Q: One isoleucine on a helix of Clostridium ribose 5-phosphate isomerase is ringed by phenylalanines from the starting antibody Fv.

The target sequence is: MYNADKYKKIIDIICSIKGIDENELCKILKDKDLKYLLFLFLKKYKCDNLERISRDFFINNKKVVNYNFRKAQEKLLINSQFREIYFEIEKEIEK

The starting Fv is: VH: DVQLQESGPGLVKPSQSLSLTCTVTGYSITSAFFLNWIRQFPGNKLEWMGYINLFGSTSYNPSLKSRISITRDTSKNQFFLQLNSVTTEDTATYYCAIIDFSSSYWGQGTLVTVSA VL: DIVLTQSPTIMSVSPGEKVTLTCSASSSVSGSYLYWYQQKPGSSPKVWIYSASNLASGVPARFSGSGSGTSYSLTISSMEAEDAASYFCLQTYYGRYTFGGGTKLELK

Structure prediction before any mutation:
Amino acid sequence: MYNADKYKKIIDIICSIKGIDENELCKILKDKDLKYLLFLFLKKYKCDNLERISRDFFINNKKVVNYNFRKAQEKLLINSQFREIYFEIEKEIEK
Amino acid sequence: DVQLQESGPGLVKPSQSLSLTCTVTGYSITSAFFLNWIRQFPGNKLEWMGYINLFGSTSYNPSLKSRISITRDTSKNQFFLQLNSVTTEDTATYYCAIIDFSSSYWGQGTLVTVSA
Amino acid sequence: DIVLTQSPTIMSVSPGEKVTLTCSASSSVSGSYLYWYQQKPGSSPKVWIYSASNLASGVPARFSGSGSGTSYSLTISSMEAEDAASYFCLQTYYGRYTFGGGTKLELK
């Protein structure tokens, strides 16, 4: 149940905000906040297929994905600035 | 309605610093993905100078990197440009702008002349 | 950085003629981040087309945008006097924005 438009759109928005080239996607994983936003939105829009994530980010382990998603959810709950950023990106994805 | 207004000195002497303020009303700058400074030279060429993003991180035009600083004050809903060591070649109309993915809001521009 | 080239620098067009303005990029740009701006003397630039092909609010239907990769166009199906202005393309891809040099469109 993949939303192909959302996967690319999520990545494009994150890359645009931080100036990350499409050939540099691994830089998303090096920034904790970007990594958390990535996994939050991939899960939200059901775009968290391991085949796709492994191709673009070289992550072949569901436990890594699930761990980062849980950490990201914790940050959403306790950090109002992170939550504000999340909502602005969510609005843009929904356009 | 969203309004951006540039303010600052219209005349700056060479070797000094140019400082401009963008005051935003009708829109919270914490909701803007990109808060930009753009200038337009005599002859109409537009140059992107830089932005400060949603995270408070900056990106600058490489030609200006050693001289430019962009900051913001979210409590005043303002963001700022500082350009150091100006020359007469920095004479331009300076715009502040919010350039998001599907929307764009620009100030009316302010002319800054660099002259002895 | 991605260089955007607009040619010609000045274009003179008679009323009713079709106009095509071009913007060429030195490397591929996602169309989602390619913009066209219209600017009249004494005014700030106004977004005219966003995401390569979407008309901004209030833009007449005679305008259209197209393209992908390194080649983009703004088209006016029938030139009107009010369309005389300077047109700039802008790319916002990857956190380093660049403007094209602009094309001044004049009514002949």
């Amino acid at each position: 149940m993949y939303n192909a438009d959302k996967y690319k759109k999520i990545i494009d928005i994150i890359c645009s905000i931080k100036g990350i080239d499409e050939n540099e996607l691994c830089k998303i994983l090096k920034d904790k906040d970007l990594k958390y936003l990535l996994f939050l939105f991939l899960k939200k829009y059901k775009c968290d297929n391991l085949e796709r994530i492994s191709r673009d980010f070289f992550i072949n382990n569901k436990k890594v994905v699930n761990y980062n998603f849980r950490k990201a959810q914790e940050k959403l709950l306790i950090n109002s600035q992170f939550r504000e950023i999340y909502f602005e990106i969510e609005k843009e994805i929904e356009k | 309605d969203v309004q951006l207004q540039e303010s600052g000195p219209g005349l700056v002497k060479p070797s000094q610093s140019l400082s401009l303020t963008c005051t935003v009303t009708g829109y919270s700058i914490t909701s803007a993905f990109f808060l930009n400074w753009i200038r337009q030279f005599p002859g109409n060429k537009l140059e992107w100078m830089g932005y400060i993003n949603l995270f408070g991180s900056t990106s600058y035009n490489p030609s200006l990197k050693s001289r430019i600083s962009i900051t913001r004050d979210t409590s005043k809903n303002q963001f700022f440009l500082q350009l150091n060591s100006v020359t007469t070649e920095d004479t331009a109309t300076y715009y502040c702008a919010i350039i998001d993915f599907s929307s764009s809001y620009w100030g009316q521009g302010t002319l800054v002349t660099v002259s002895a | 950085d991605i260089v955007l080239t607009q040619s010609p620098t000045i274009m003179s067009v008679s009323p009713g003629e079709k106009v095509t303005l071009t913007c060429s990029a030195s490397s591929s740009v996602s169309g989602s981040y390619l913009y066209w701006y219209q600017q009249k003397p004494g005014s700030s630039p106004k977004v005219w087309i966003y995401s390569a092909s979407n008309l901004a609010s209030g833009v007449p239907a005679r305008f259209s945008g197209s393209g992908s990769g390194t080649s983009y166009s703004l088209t006016i199906s029938s030139m009107e006097a009010e369309d005389a202005a300077s047109y700039f393309c802008l790319q916002t891809y990857y956190g380093r924005y660049t403007f094209g040099g602009g094309t001044k469109l004049e009514l002949k």

How do they meet?

A: That isoleucine is target I17, against which heavy F33, F34 and F55 pack. Numbering is sequential along each chain, and residues not marked heavy or light are the target's. All structures, and all verdicts on whether a mutation strengthens, weakens or maintains binding, are computed rather than measured. Each variant is built on and compared with the incumbent, the best design so far.

Q: Heavy N53 hydrogen-bonds to the I17 backbone, and light Y93 to E22. What does heavy N53D + light Y93S do?

A: It gives a predicted loss. Heavy D53 forms a salt bridge with K18, which also bonds to heavy S57, while light S93 finds no steady partner. The new contacts may not repay the lost hydrogen bonds.

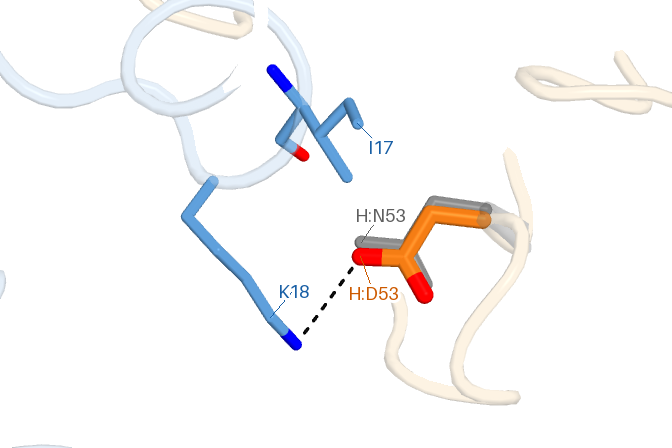
Heavy N53D beside I17 and K18, with the old side chain gray, the new one orange and target residues blue. The close-ups each come from a single predicted structure, whose polar contacts are dashed; a bond that most other predictions lack is treated as absent in the text.

Q: Heavy F101 packs against I13, S16 and E92, and light Y94 against D21. What about heavy F101V + light Y94T?

A: The predicted effect is strongly negative, with no reliable binding pose. Both replacements may be too short to cover what the rings cover.

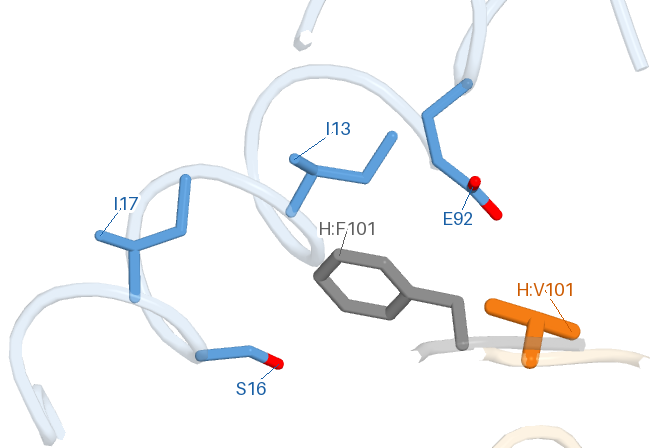
Heavy F101V overlaid on the incumbent's pose, near I13, S16, I17 and E92.

Q: And heavy T30R + heavy L54I? The threonine grazes E84, and the leucine lies against I85 and E88.

A: This is expected to enhance affinity and becomes the incumbent. Heavy R30 forms a salt bridge with E84, heavy I54 keeps the leucine's partners, and light Y33 now meets S16. Arginine's reach and charge probably suit this acidic patch, though neither mutation is isolated.

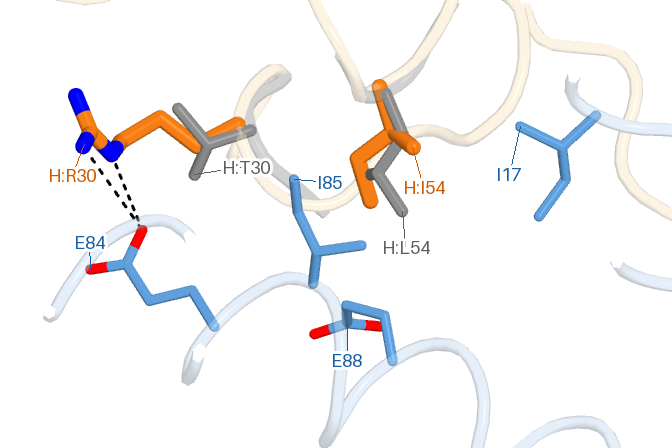
Heavy T30R + heavy L54I with I17, E84, I85 and E88.

Q: How does heavy F101L + light Y94S fare, replacing the rings on I13 and D21?

A: A large loss is predicted, and the complex is uncertain. Leucine is hydrophobic but not flat, and serine offers little surface, so packing may suffer.

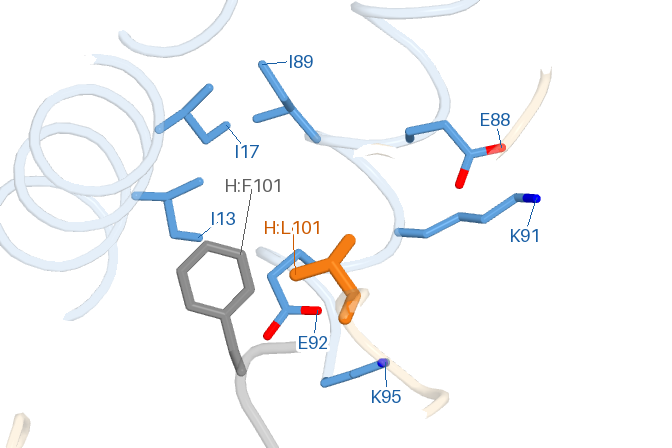
Heavy F101L overlaid on the incumbent's pose, near I13, I17, I89 and E92.

Q: Heavy F101L + light S32N changes the ring on I13 and a serine with no steady contact. What follows?

A: It is computed to be highly unfavorable, with no dependable pose. Light Y94 is intact here, so suspicion falls on the leucine, although the asparagine could contribute.

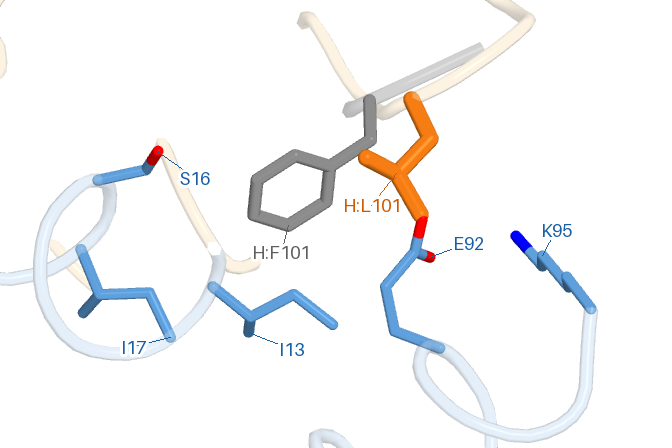
Heavy F101L overlaid on the incumbent's pose, near I13, S16 and E92.

Q: Light Y33 bonds to the D12 backbone and rests on S16. What if it changes along with the rings on I13 and D21, in heavy F101L + light Y33F + light Y94S?

A: That is expected to reduce affinity sharply. No trustworthy pose emerges, and the missing light Y33 hydroxyl cannot be judged apart from the lost rings.

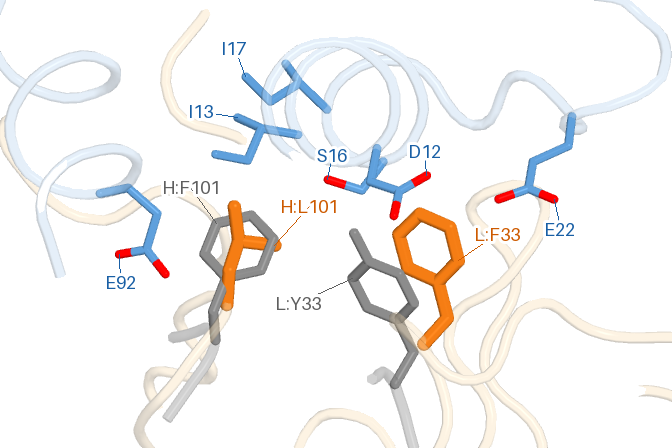
Heavy F101L + light Y33F with D12, I13, S16 and E92.

Q: Suppose the residues on I13 and D21 swap ring types, as heavy F101Y + light Y94F?

A: The predicted loss is large, and the antibody cannot be confidently placed. Aromatic character alone seems insufficient, so adding one hydroxyl or removing the other may matter.

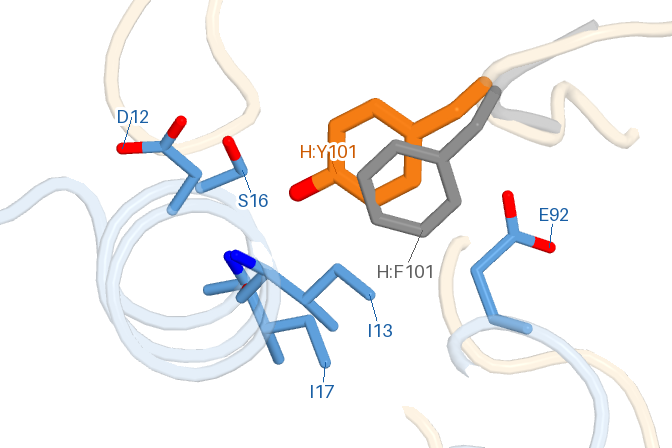
Heavy F101Y overlaid on the incumbent's pose, near D12, I13, S16 and E92.

Q: What of heavy N53D + heavy F101L + light S32N, altering the I17 backbone partner, the ring on I13 and the light-chain serine?

A: Its predicted effect is strongly negative, with the pose unresolved. Beyond the missing ring, aspartate cannot donate a hydrogen bond as asparagine does, which may add to the cost.

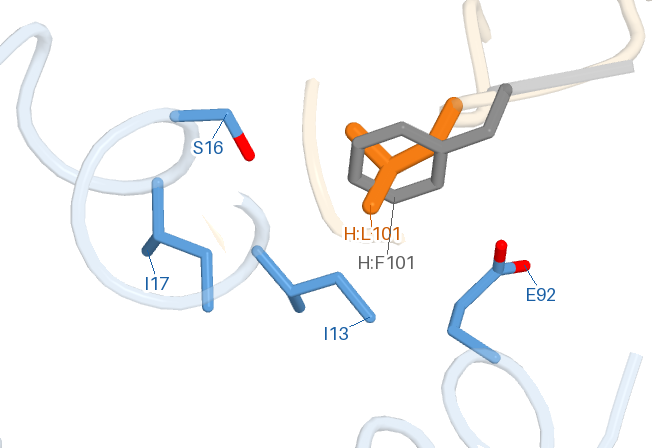
Heavy F101L among I13, S16, I17 and E92.

Q: Heavy D100 forms a salt bridge with K95 but sits near the like-charged E92. Light Y93 bonds to and leans on E22. What does heavy D100K + light Y93S give?

A: A predicted gain, and both mutations carry forward. Heavy K100 lies near the like-charged K95, and light S93 has no stable contact. Heavy S102 bonds to K95, heavy F55 trades K18 for D33, heavy S31 loses its bond to E88, and light Y33 eases off S16. Relief of repulsion with E92 may help, but these mixed contacts do not clearly explain the result.

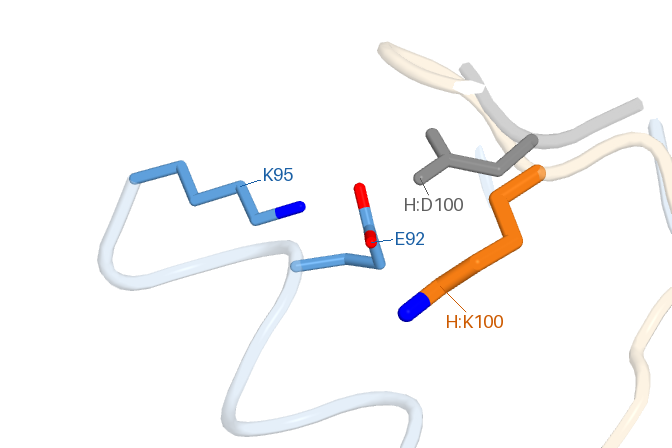
Heavy D100K with E92 and K95.

Q: And heavy N53D + light Y94S, at the contacts with the I17 backbone and D21?

A: The pair is computed to be very unfavorable and yields no convincing pose. Heavy F101 is untouched, which suggests that at least one of these contacts also matters.

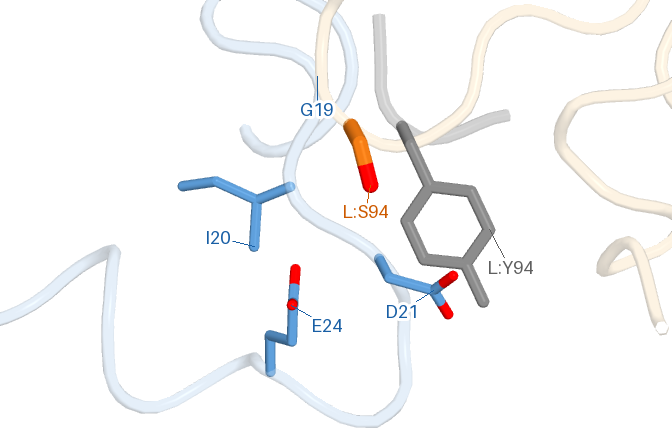
Light Y94S beside G19, I20, D21 and E24.

Q: Light S32 now hydrogen-bonds to D12. What happens when it changes with the rings on I13 and D21, in heavy F101Y + light S32L + light Y94F?

A: There is a large predicted loss, without a reliable structure. Leucine cannot replace serine's hydrogen bond, though the ring swap could account for the outcome by itself.

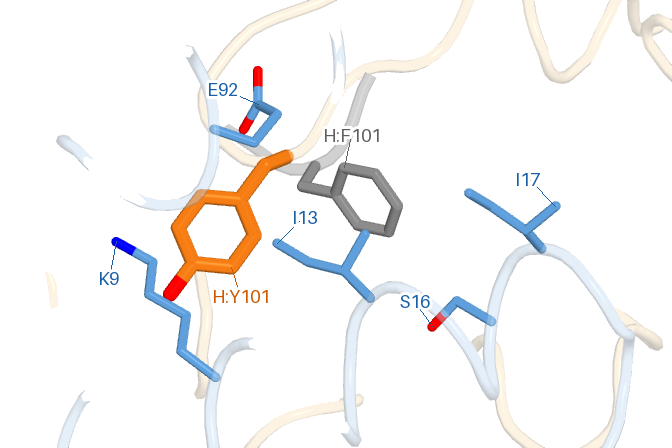
Heavy F101Y overlaid on the incumbent's pose, near K9, I13, S16 and E92.

Q: Heavy R30 pairs with E84, and heavy S31 rests on E88. How about heavy R30W + heavy S31N?

A: This is expected to reduce affinity greatly, and the pose is uncertain. Tryptophan brings bulk without charge, so losing the salt bridge is a plausible cause.

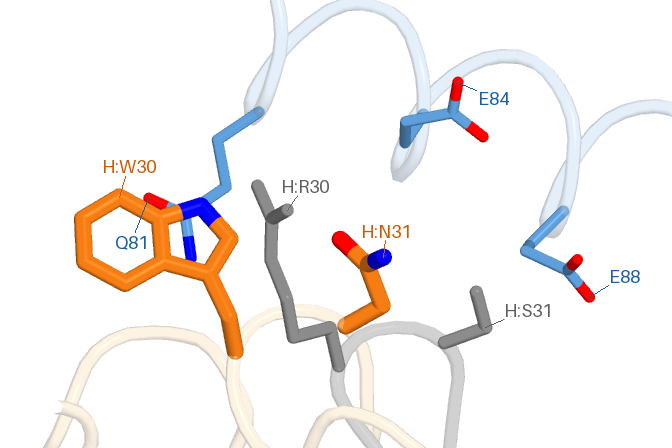
Heavy R30W + heavy S31N with Q81, E84 and E88.

Q: Heavy Y51 only brushes S16 and G19, light S30 grazes K8, and light Y33 skims D12, C15 and S16. What comes of heavy Y51R + light S30T + light Y33F?

A: The predicted effect is positive, making this the incumbent. Heavy R51 hydrogen-bonds to the backbone of S16 and I17, while light T30 and light F33 remain marginal contacts. Light Y94 adds E24, and heavy S102 loses its bond to K95. Arginine donating to carbonyls near the helix end is a likely reason, but the three mutations are not separated.

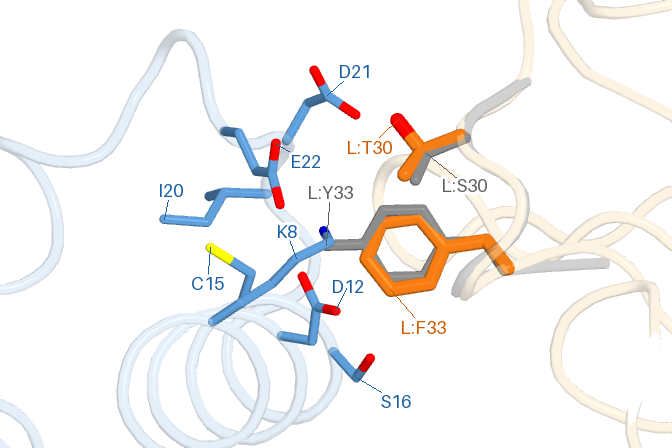
Light S30T + light Y33F near K8, D12, S16 and D21.

Q: What about heavy S31L + heavy F101Y, where the serine touches E88 and the ring touches I13, S16 and E92?

A: A large loss is predicted. Heavy L31 covers E84 and E88, and heavy Y101 keeps I13 and E92 but exchanges S16 for K9 and D12. Heavy F33 reaches I13, and E88 gains heavy Y27 and heavy K100 as partners while losing heavy I54. Heavy R51 loses its bond to I17. The added contacts may come at the price of a poorer central fit.

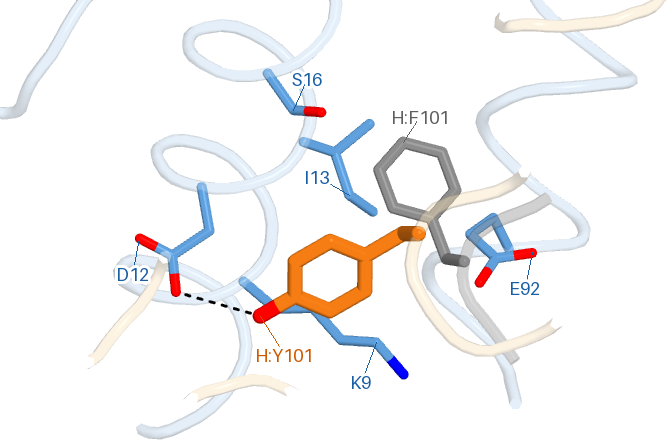
Heavy F101Y with K9, D12, I13, S16 and E92.

Q: Heavy F34 packs against S16 and I17, whose backbone heavy R51 binds. What does heavy F34Y + heavy R51Y do?

A: It is computed to be strongly unfavorable, with no settled pose. The reversion removes arginine's hydrogen-bond donors, and the hydroxyl of heavy Y34 may crowd the helix.

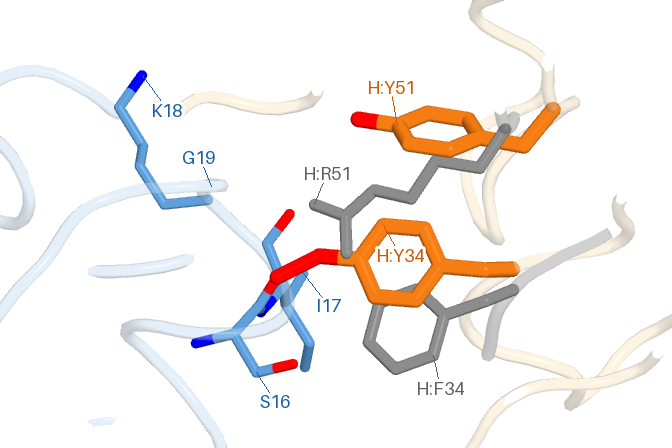
Heavy F34Y + heavy R51Y beside S16, I17, K18 and G19.

Q: And heavy R30N + heavy F55N? The arginine pairs with E84, and the ring contacts I17, D33, L34, L37 and I85.

A: The predicted effect is severely negative, and no credible pose is found. Short, neutral and polar, asparagine probably replaces neither a salt bridge nor hydrophobic packing.

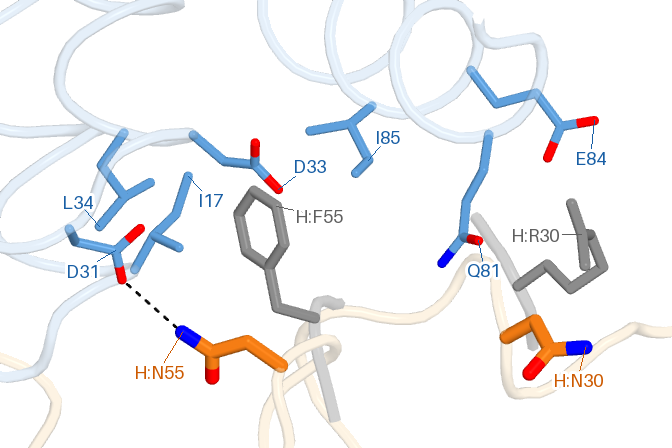
Heavy R30N + heavy F55N with I17, D33, L34, E84 and I85.

Q: How does heavy F101H + light S32Y fare, changing the ring on I13, S16 and E92 and the serine bonded to D12?

A: It brings a large predicted loss and an uncertain complex. Histidine may be too polar for I13, and tyrosine too bulky beside D12.

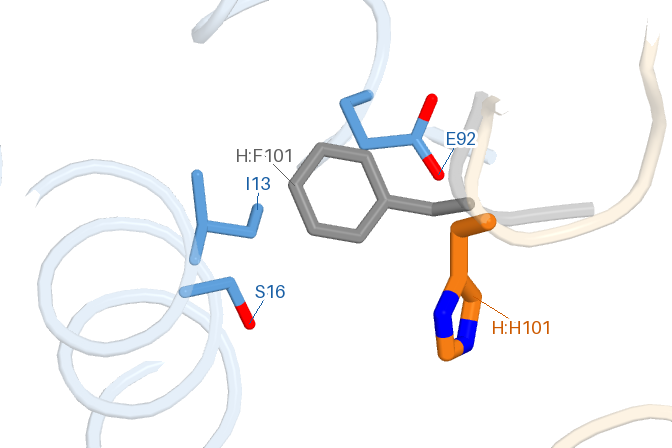
Heavy F101H overlaid on the incumbent's pose, near I13, S16 and E92.

Q: Which design is best overall?

A: It carries heavy T30R + Y51R + L54I + D100K and light S30T + Y33F + Y93S, with a confidently modelled interface and a large predicted gain over the start.

Its sequence is: VH: DVQLQESGPGLVKPSQSLSLTCTVTGYSIRSAFFLNWIRQFPGNKLEWMGRINIFGSTSYNPSLKSRISITRDTSKNQFFLQLNSVTTEDTATYYCAIIKFSSSYWGQGTLVTVSA VL: DIVLTQSPTIMSVSPGEKVTLTCSASSSVTGSFLYWYQQKPGSSPKVWIYSASNLASGVPARFSGSGSGTSYSLTISSMEAEDAASYFCLQTSYGRYTFGGGTKLELK

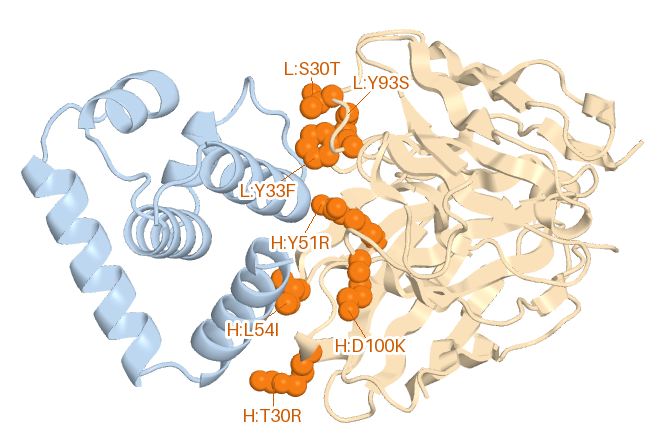
The whole final complex, with the target pale blue, the binder pale orange and side chains that differ from the start as orange spheres.

Q: What does this target want from a binder?

A: The predictions favor a hydrophobic center, with phenylalanines at heavy 33, 34, 55 and 101 and an aliphatic residue at heavy 54 covering I13, I17, L34, I85 and I89. Around it, they favor hydrogen-bond donors for the S16 and I17 backbone, as in heavy R51 and heavy N53, and a positive charge at heavy 30 facing E84. Lysine at heavy 100 also appears suitable, for less clear reasons. Light S32 supplies a small polar partner for D12, and light Y94 a ring over D21 and E24.

They disfavor variants that replace heavy F101 or light Y94, even with similar rings, put aspartate at heavy 53, remove the charge at heavy 30, or make the central phenylalanines more polar. Since every variant combines mutations, each preference for a single position remains an inference.